Designing a minibinder against a poppy SUI1 domain protein

The target is a SUI1 domain-containing protein from Papaver, the poppy genus, and the sequence used may be just one domain of it.

Target sequence: MLDELNLRLSFGDDPFGEKDNFSGKRAAKSKGTYVHLRIHKRKGKRCLTTVEGLNPELNLENILKEFKKSFCCNGNVAQDKELGKVIQLQGDQRKNVLDSLVRAGVSDKEDIKIHGY

Starting design, a 94-residue minibinder: SSEEEEEELSEEEREARRERFKKRYREEKEAAFKELQEAVKTLSDAELEDIILDAKLDMWDLLADLPDEEFKEYYNEEINKVYEEMLAIIEARQ

Predicted starting complex, target first:
Amino acid sequence: MLDELNLRLSFGDDPFGEKDNFSGKRAAKSKGTYVHLRIHKRKGKRCLTTVEGLNPELNLENILKEFKKSFCCNGNVAQDKELGKVIQLQGDQRKNVLDSLVRAGVSDKEDIKIHGY
Amino acid sequence: SSEEEEEELSEEEREARRERFKKRYREEKEAAFKELQEAVKTLSDAELEDIILDAKLDMWDLLADLPDEEFKEYYNEEINKVYEEMLAIIEARQ
Repeated sequence: MLDELNLRLSFGDDPFGEKDNFSGKRAAKSKGTYVHLRIHKRKGKRCLTTVEGLNPELNLENILKEFKKSFCCNGNVAQDKELGKVIQLQGDQRKNVLDSLVRAGVSDKEDIKIHGY
Repeated sequence: SSEEEEEELSEEEREARRERFKKRYREEKEAAFKELQEAVKTLSDAELEDIILDAKLDMWDLLADLPDEEFKEYYNEEINKVYEEMLAIIEARQ
């Protein structure tokens, strides 16, 4: 019963993830329905932004290339065991990513969740 | 004046930056793997993931010195491969 208790504190623990129960659960499946933008602050001024939950049918490498050019930052597509492919960007790019995804029509603003760790 | 910011560095300066980058990148990569190999003996998965994220950021910081977009792209790919290798080390320790 509790043997599957998920205490993952890295990427999956999001206290804001339940606000859209109707849409998320009914439309749902966990496949790219919501995009999560997270920041990881490290020592000094260094930080990393992760973009989780993009539609896997999208060409994430092209999207990454656009982000790196537009935001003048470094980045990669990384593979996560539970989340699938995740885009990682140098710096706090949460606002830039939100604006870019909405402008390109990849996601609606209401389908993007910004987290401030 | 503004030409210097828009125009590129001399070929000699660009080559010097590439060589400095290659040396520092190799050193950072080797140090990161050495640190990880010791850390997997005692630290939790969450702590190990922090270590490899810090290593990635250290290597990304070096990319700022590269003058060429093509070299930046190549080494971004290399950094991602290194990150995946470090993840595999974490997963293999059981």

The site lies mainly on the target's strands, which present the basic R42 and R46, the nonpolar L48 and A78, and the polar N76, Q88 and Q90. Loop residue N74 and helix residue K68 also take part. The binder meets this surface with its second and third helices.

All structures and changes in binding here are computed, and none has been checked by measurement. Each candidate carries one or more substitutions in the incumbent, the best design so far, and is judged against it.

Candidate 1. The predicted effect of R20L on binding is about neutral. The position is in the binder's first helix, where neither arginine nor leucine makes steady contact with the target. The starting design remains the incumbent.

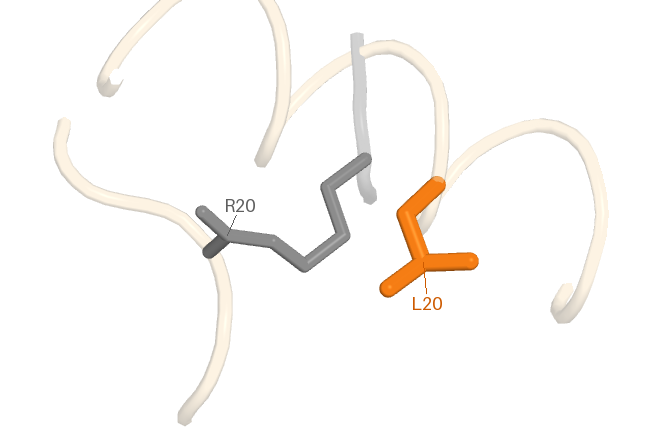
R20L, with no target residue near enough to draw; close-ups show the old side chain in gray, the new one in orange and target residues in blue. Throughout, dashed lines are the polar contacts of just the one model drawn; a bond that most other predictions lack is treated as absent in the text.

Candidate 2. With E77D in place, the binder is predicted to bind about as well as before. Neither acid at this third-helix position steadily touches the target. Binder D50 and L53 gain contacts with target R42, to no evident benefit, and the substitution is not kept.

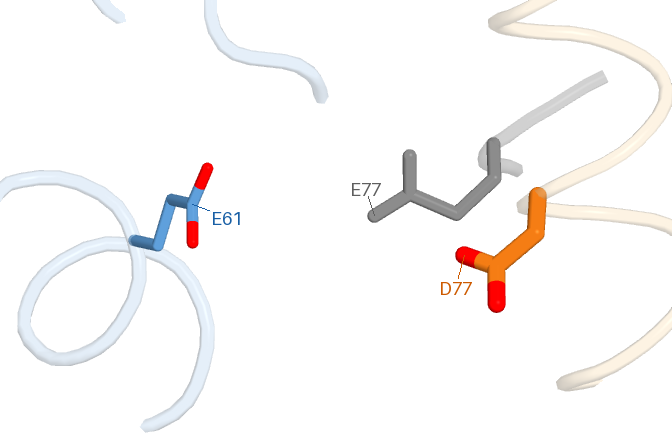
E77D, shown with target E61.

Candidate 3. For N80G, E84Q, I90V and E91Q together, the computed verdict is much improved binding. All lie in the third helix. Binder N80 packed against target N76, which glycine only grazes. Q84, unlike the glutamate before it, rests on target A78 and Q79 and hydrogen-bonds to the Q79 backbone. E91 only brushed target K81, whereas Q91 packs against it and hydrogen-bonds to its backbone and to target D80. Position 90 makes no steady contact either way, and binder L57, W60 and L63 lose some packing.

Glutamine's amide can donate hydrogen bonds, as a charged glutamate cannot, and glycine may let the helix settle closer. No substitution can be credited alone, and all four pass into the new incumbent.

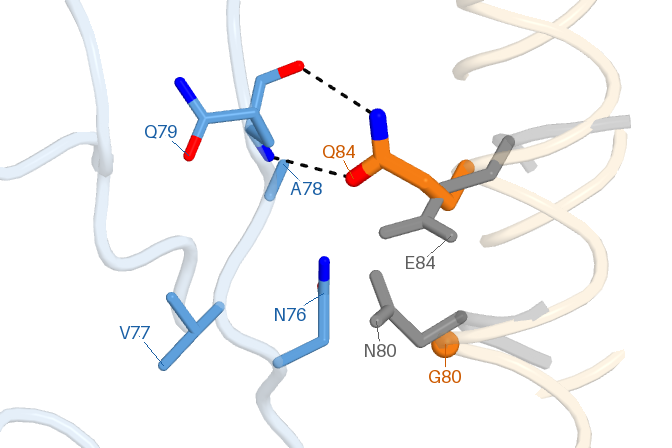
E84Q and N80G, shown with target N76, V77, A78 and Q79.

Candidate 4. The predicted call for W60F is a large loss. In the second helix, the tryptophan lies against target L48, N74, G75, L89 and Q90. With phenylalanine, no reliable bound arrangement emerges. The smaller ring probably covers this broad patch less well, and W60 stays.

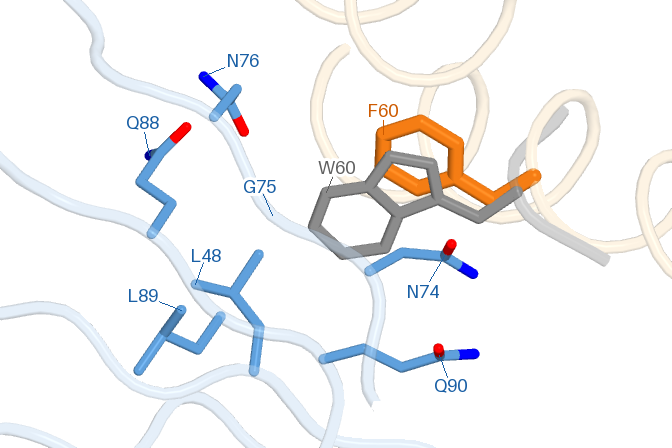
W60F laid onto the incumbent's pose, with target L48, N74, G75, L89 and Q90 among the residues drawn.

Candidate 5. Introduced into the incumbent, D50Y is predicted to loosen binding greatly. The second-helix aspartate packs against target R42 and forms a salt bridge with it, while tyrosine lies against target H40 instead. Binder D54 gains packing on R42, but this apparently cannot replace the lost charge pair. D50 is retained.

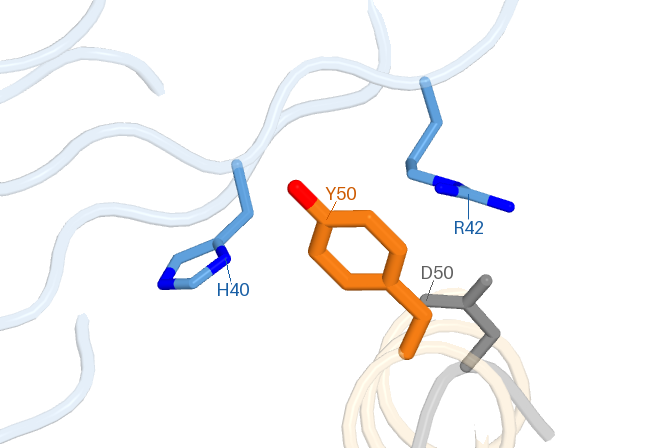
D50Y, shown with target H40 and R42.

Candidate 6. Carrying Y83E, the design is expected to be a far weaker binder. The third-helix tyrosine packs against target A78 and Q88 and hydrogen-bonds to Q88. Glutamate trades these for a hydrogen bond to target N76, and binder Q84 loses hold of target Q79. Although binder D61 gains a hydrogen bond to target Q90, the ring seems to matter more, so Y83 stays.

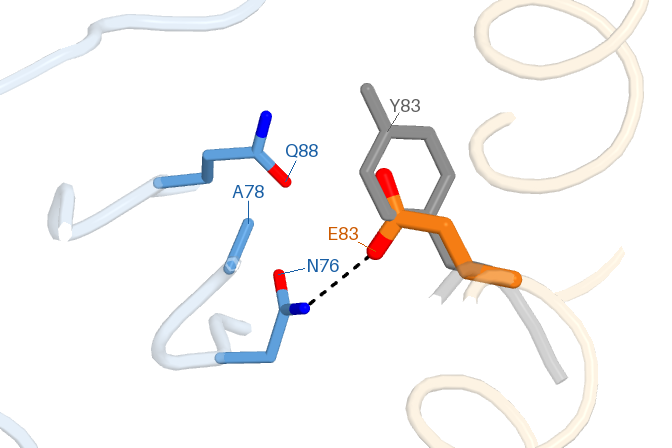
Y83E, shown with target N76, A78 and Q88.

Candidate 7. The combined effect of D54E, K56R, W60Y and Q84N is a large predicted reduction in binding. In the incumbent, D54 pairs with target R42, K56 hydrogen-bonds to target N76 and Q88, W60 covers its patch, and Q84 reaches target Q79. The candidate has no dependable pose. Each substitution is conservative but alters reach or shape; the blame cannot be divided, and none is kept.

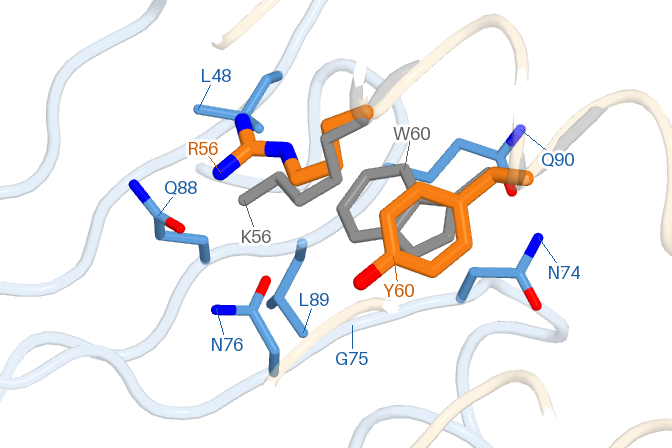
W60Y and K56R laid onto the incumbent's pose, with target N74, G75, N76, Q88 and Q90 among the residues drawn.

Candidate 8. With N76E in the binder's third helix, predicted binding is far worse. The asparagine hydrogen-bonds to target K68. Glutamate forms a salt bridge with K68, packs against it and target N74, and hydrogen-bonds to the backbone of target G75. These richer contacts do not explain the result, though confining a charge at an interface can be costly. The asparagine stays.

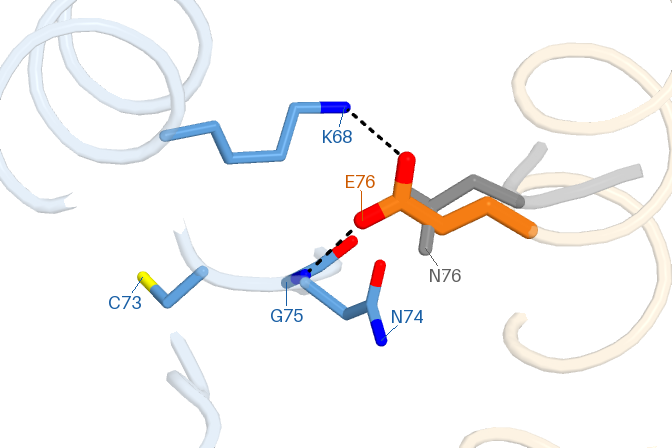
Binder N76E, shown with target K68, C73, N74 and G75.

Candidate 9. For Q91K, the computed verdict is sharply worsened binding. Lysine gives up the glutamine's hydrogen bonds to target D80 and the K81 backbone, and scarcely reaches K81. A neutral amide, able both to donate and to accept, seems to suit this mixed-charge loop better than a charged group. Q91 is retained.

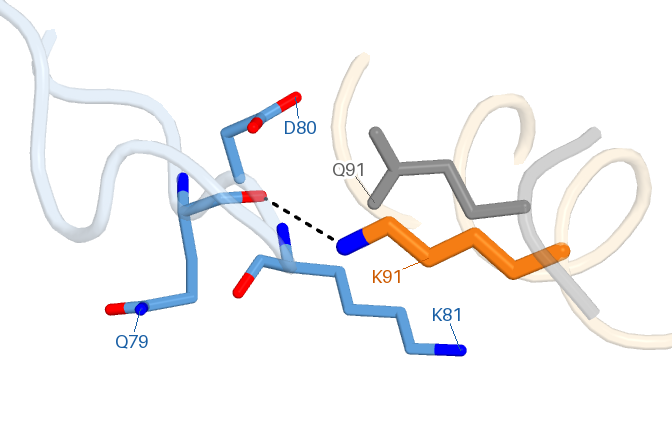
Q91K, shown with target Q79, D80 and K81.

Candidate 10. The predicted call for K56L, D61F, N76D and L87I together is a large loss. No credible complex is modelled. Leucine cannot make K56's hydrogen bonds to target N76 and Q88, nor phenylalanine D61's salt bridge to target R46. The other substitutions alter the binder's link to target K68 and its light touch on target A78, Q79 and D80. Any could contribute, and the incumbent stands.

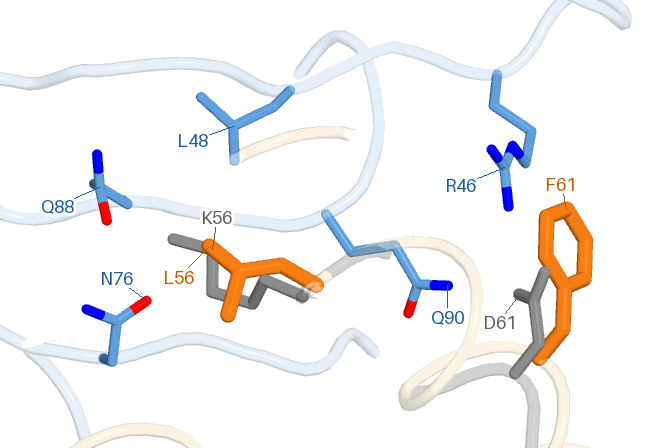
D61F and K56L laid onto the incumbent's pose, with target R46, L48, N76, Q88 and Q90.

Candidate 11. Built into the incumbent, D58F loosens predicted binding markedly. The second-helix salt bridge to target R46 gives way to simple packing on that arginine. Binder D54 and L57 gain packing too, which suggests that added surface contact is a poor substitute for this charge pair. D58 stays.

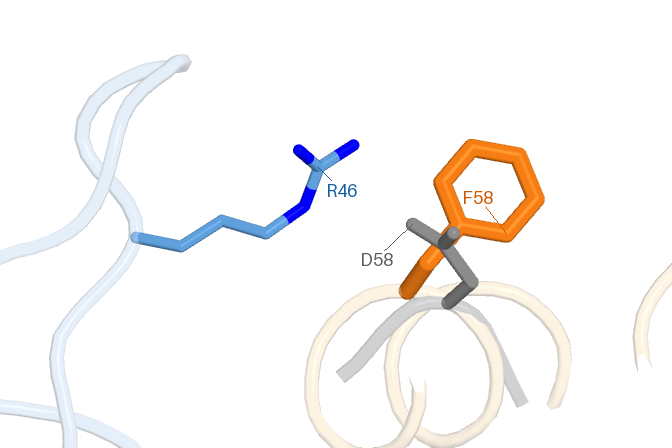
D58F, shown with target R46.

Candidate 12. Carrying D58E, the design is expected to be a weaker binder, though the drop is smaller than with phenylalanine. The salt bridge to target R46 survives, so the contacts do not account for the loss. Glutamate's extra length and flexibility may make the pairing less favorable, and the aspartate again remains.

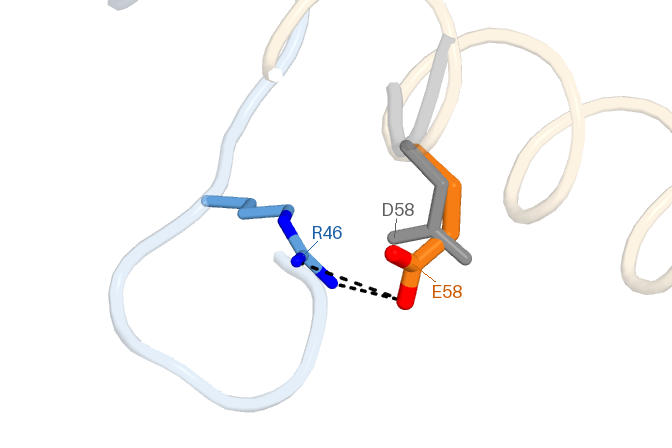
D58E, shown with target R46.

Candidate 13. The predicted effect of F71D is a clear improvement. Neither residue at this third-helix position steadily touches the target, so contacts offer no explanation. An indirect effect on the binder's shape or charge is possible. This candidate becomes the incumbent.

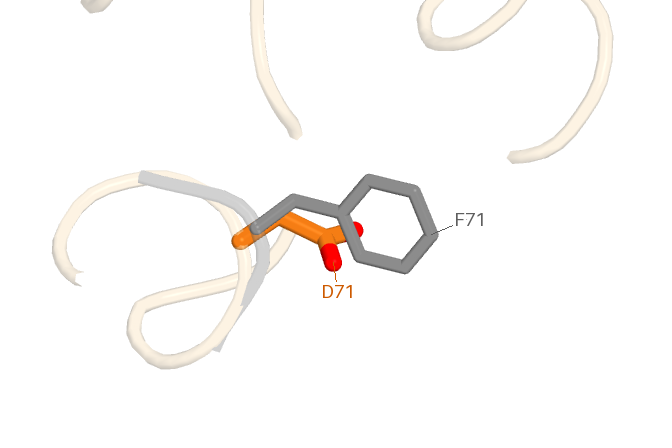
F71D, with no target residue near enough to draw.

Candidate 14. With W60F placed in this new incumbent, the binder is predicted to bind worse. This time a pose is obtained: phenylalanine keeps tryptophan's contacts with target N74, G75 and Q90 but misses L89. Binder L53 leaves target L48 and binder N76 loses its hydrogen bond to target K68, while binder D61 gains one to target Q90. Both backgrounds suggest that the larger ring fits better, and W60 stays.

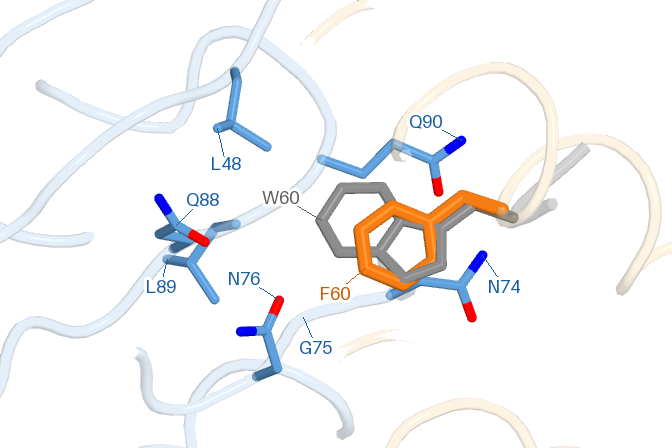
W60F, with target N74, G75, L89 and Q90 among the residues drawn.

Candidate 15. For G80D, the computed verdict is much worsened binding. Aspartate packs against and hydrogen-bonds to target N76, which glycine only skims. However, binder Q84 loses its grip on target Q79, and binder N76 its hydrogen bond to target N74. A side chain here may hold the helix away, consistent with Q84's contacts appearing when N80 was replaced. Glycine is retained.

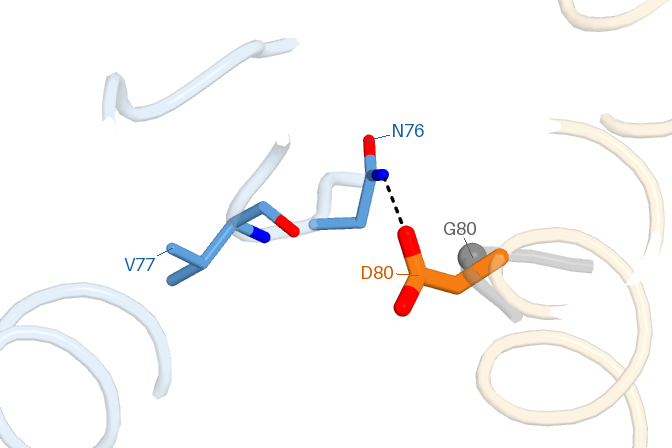
G80D, shown with target N76 and V77.

Candidate 16. The predicted call for D50A, D58Q, Q91E and Q94E together is a large loss. The first two remove salt bridges to target R42 and R46. The new glutamates make no steady contact, whereas Q91 held target D80 and K81, and the binder's terminal Q94 hydrogen-bonded to K81. Both regions of the interface are disturbed, so no single cause is identifiable, and nothing is kept.

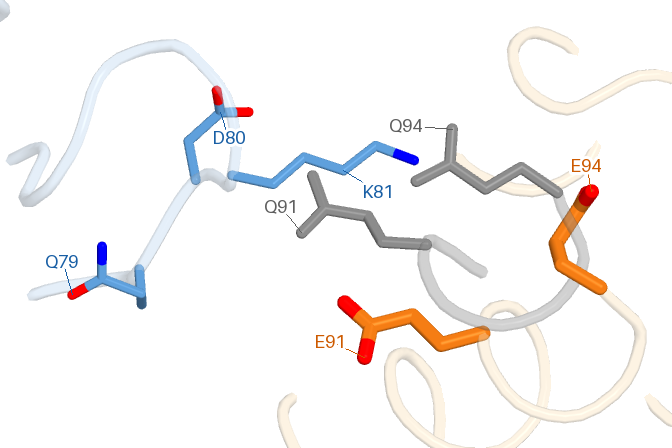
Q91E and Q94E, shown with target Q79, D80 and K81.

Candidate 17. Introduced together, L53A, D54V, L57I and Q91K are predicted to loosen binding greatly. No trustworthy pose results. In the incumbent, L53 packs against target L48, D54 pairs with target R42, and L57 lies against R42 and R46. Since Q91K was already damaging alone, this says little about those second-helix positions. The incumbent is unchanged.

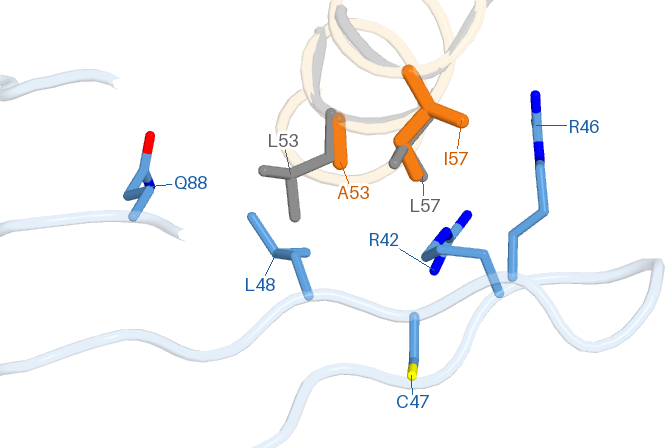
L57I and L53A laid onto the incumbent's pose, with target R42, R46, C47, L48 and Q88.

Candidate 18. Carrying L87I, the design is expected to be a far weaker binder. The third-helix leucine only brushes target Q79 and D80, and isoleucine only Q79. Yet binder Q91 loses its hydrogen bonds to the target loop, and binder K56 its packing on target N76. Branching closer to the backbone may disturb how the helix sits, so L87 stays.

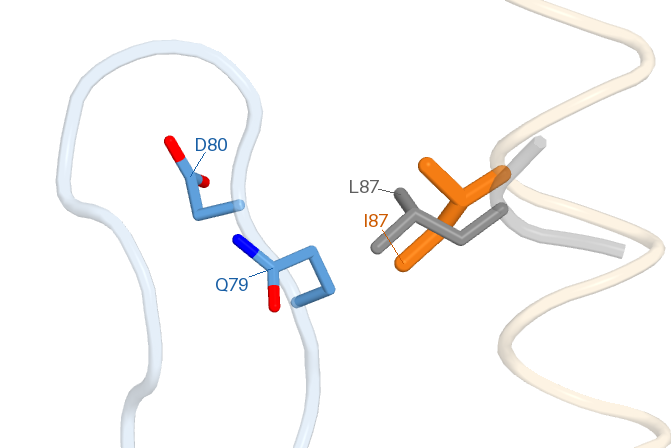
L87I, shown with target Q79 and D80.

The best design is candidate 13, which carries F71D, N80G, E84Q, I90V and E91Q. Its interface is modelled with confidence, and it is predicted to bind far better than the start.

Final sequence: SSEEEEEELSEEEREARRERFKKRYREEKEAAFKELQEAVKTLSDAELEDIILDAKLDMWDLLADLPDEEDKEYYNEEIGKVYQEMLAIVQARQ

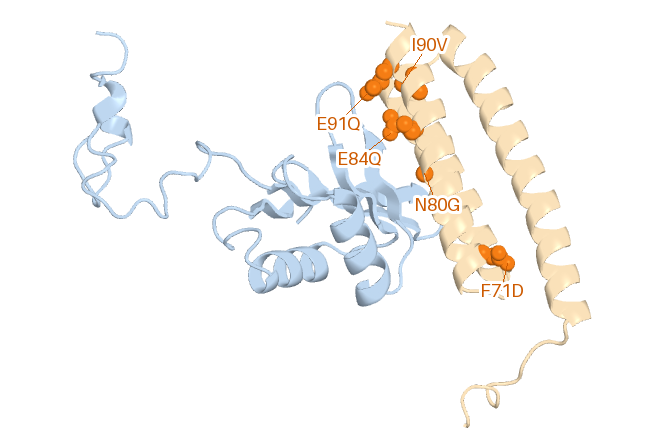
The final complex, with the target in pale blue, the binder in pale orange and side chains that differ from the start as orange spheres.

Along the binder's second helix, the predictions favor aspartates at 50 and 58, facing target R42 and R46, and tryptophan at 60, spread over target N74, G75, L89 and Q90. Binder D54 and D61 add salt bridges, L53 and L57 add packing, and K56 adds hydrogen bonds, though these were changed only in combinations.

Along the third helix, they favor asparagine at 76 beside target K68, glycine at 80, tyrosine at 83 against target A78 and Q88, leucine at 87, and glutamine at 91 for the target's D80 and K81 loop. Binder Q84 reaches the target Q79 backbone but was never tested alone, and aspartate at 71 is preferred without steady contact.

The predictions argue against replacing the arginine-facing aspartates with aromatics, lengthening D58, shrinking W60, putting an acid at binder position 76, 80 or 83, or placing lysine at 91. Against this target, even a conservative swap or an added contact can lower predicted binding.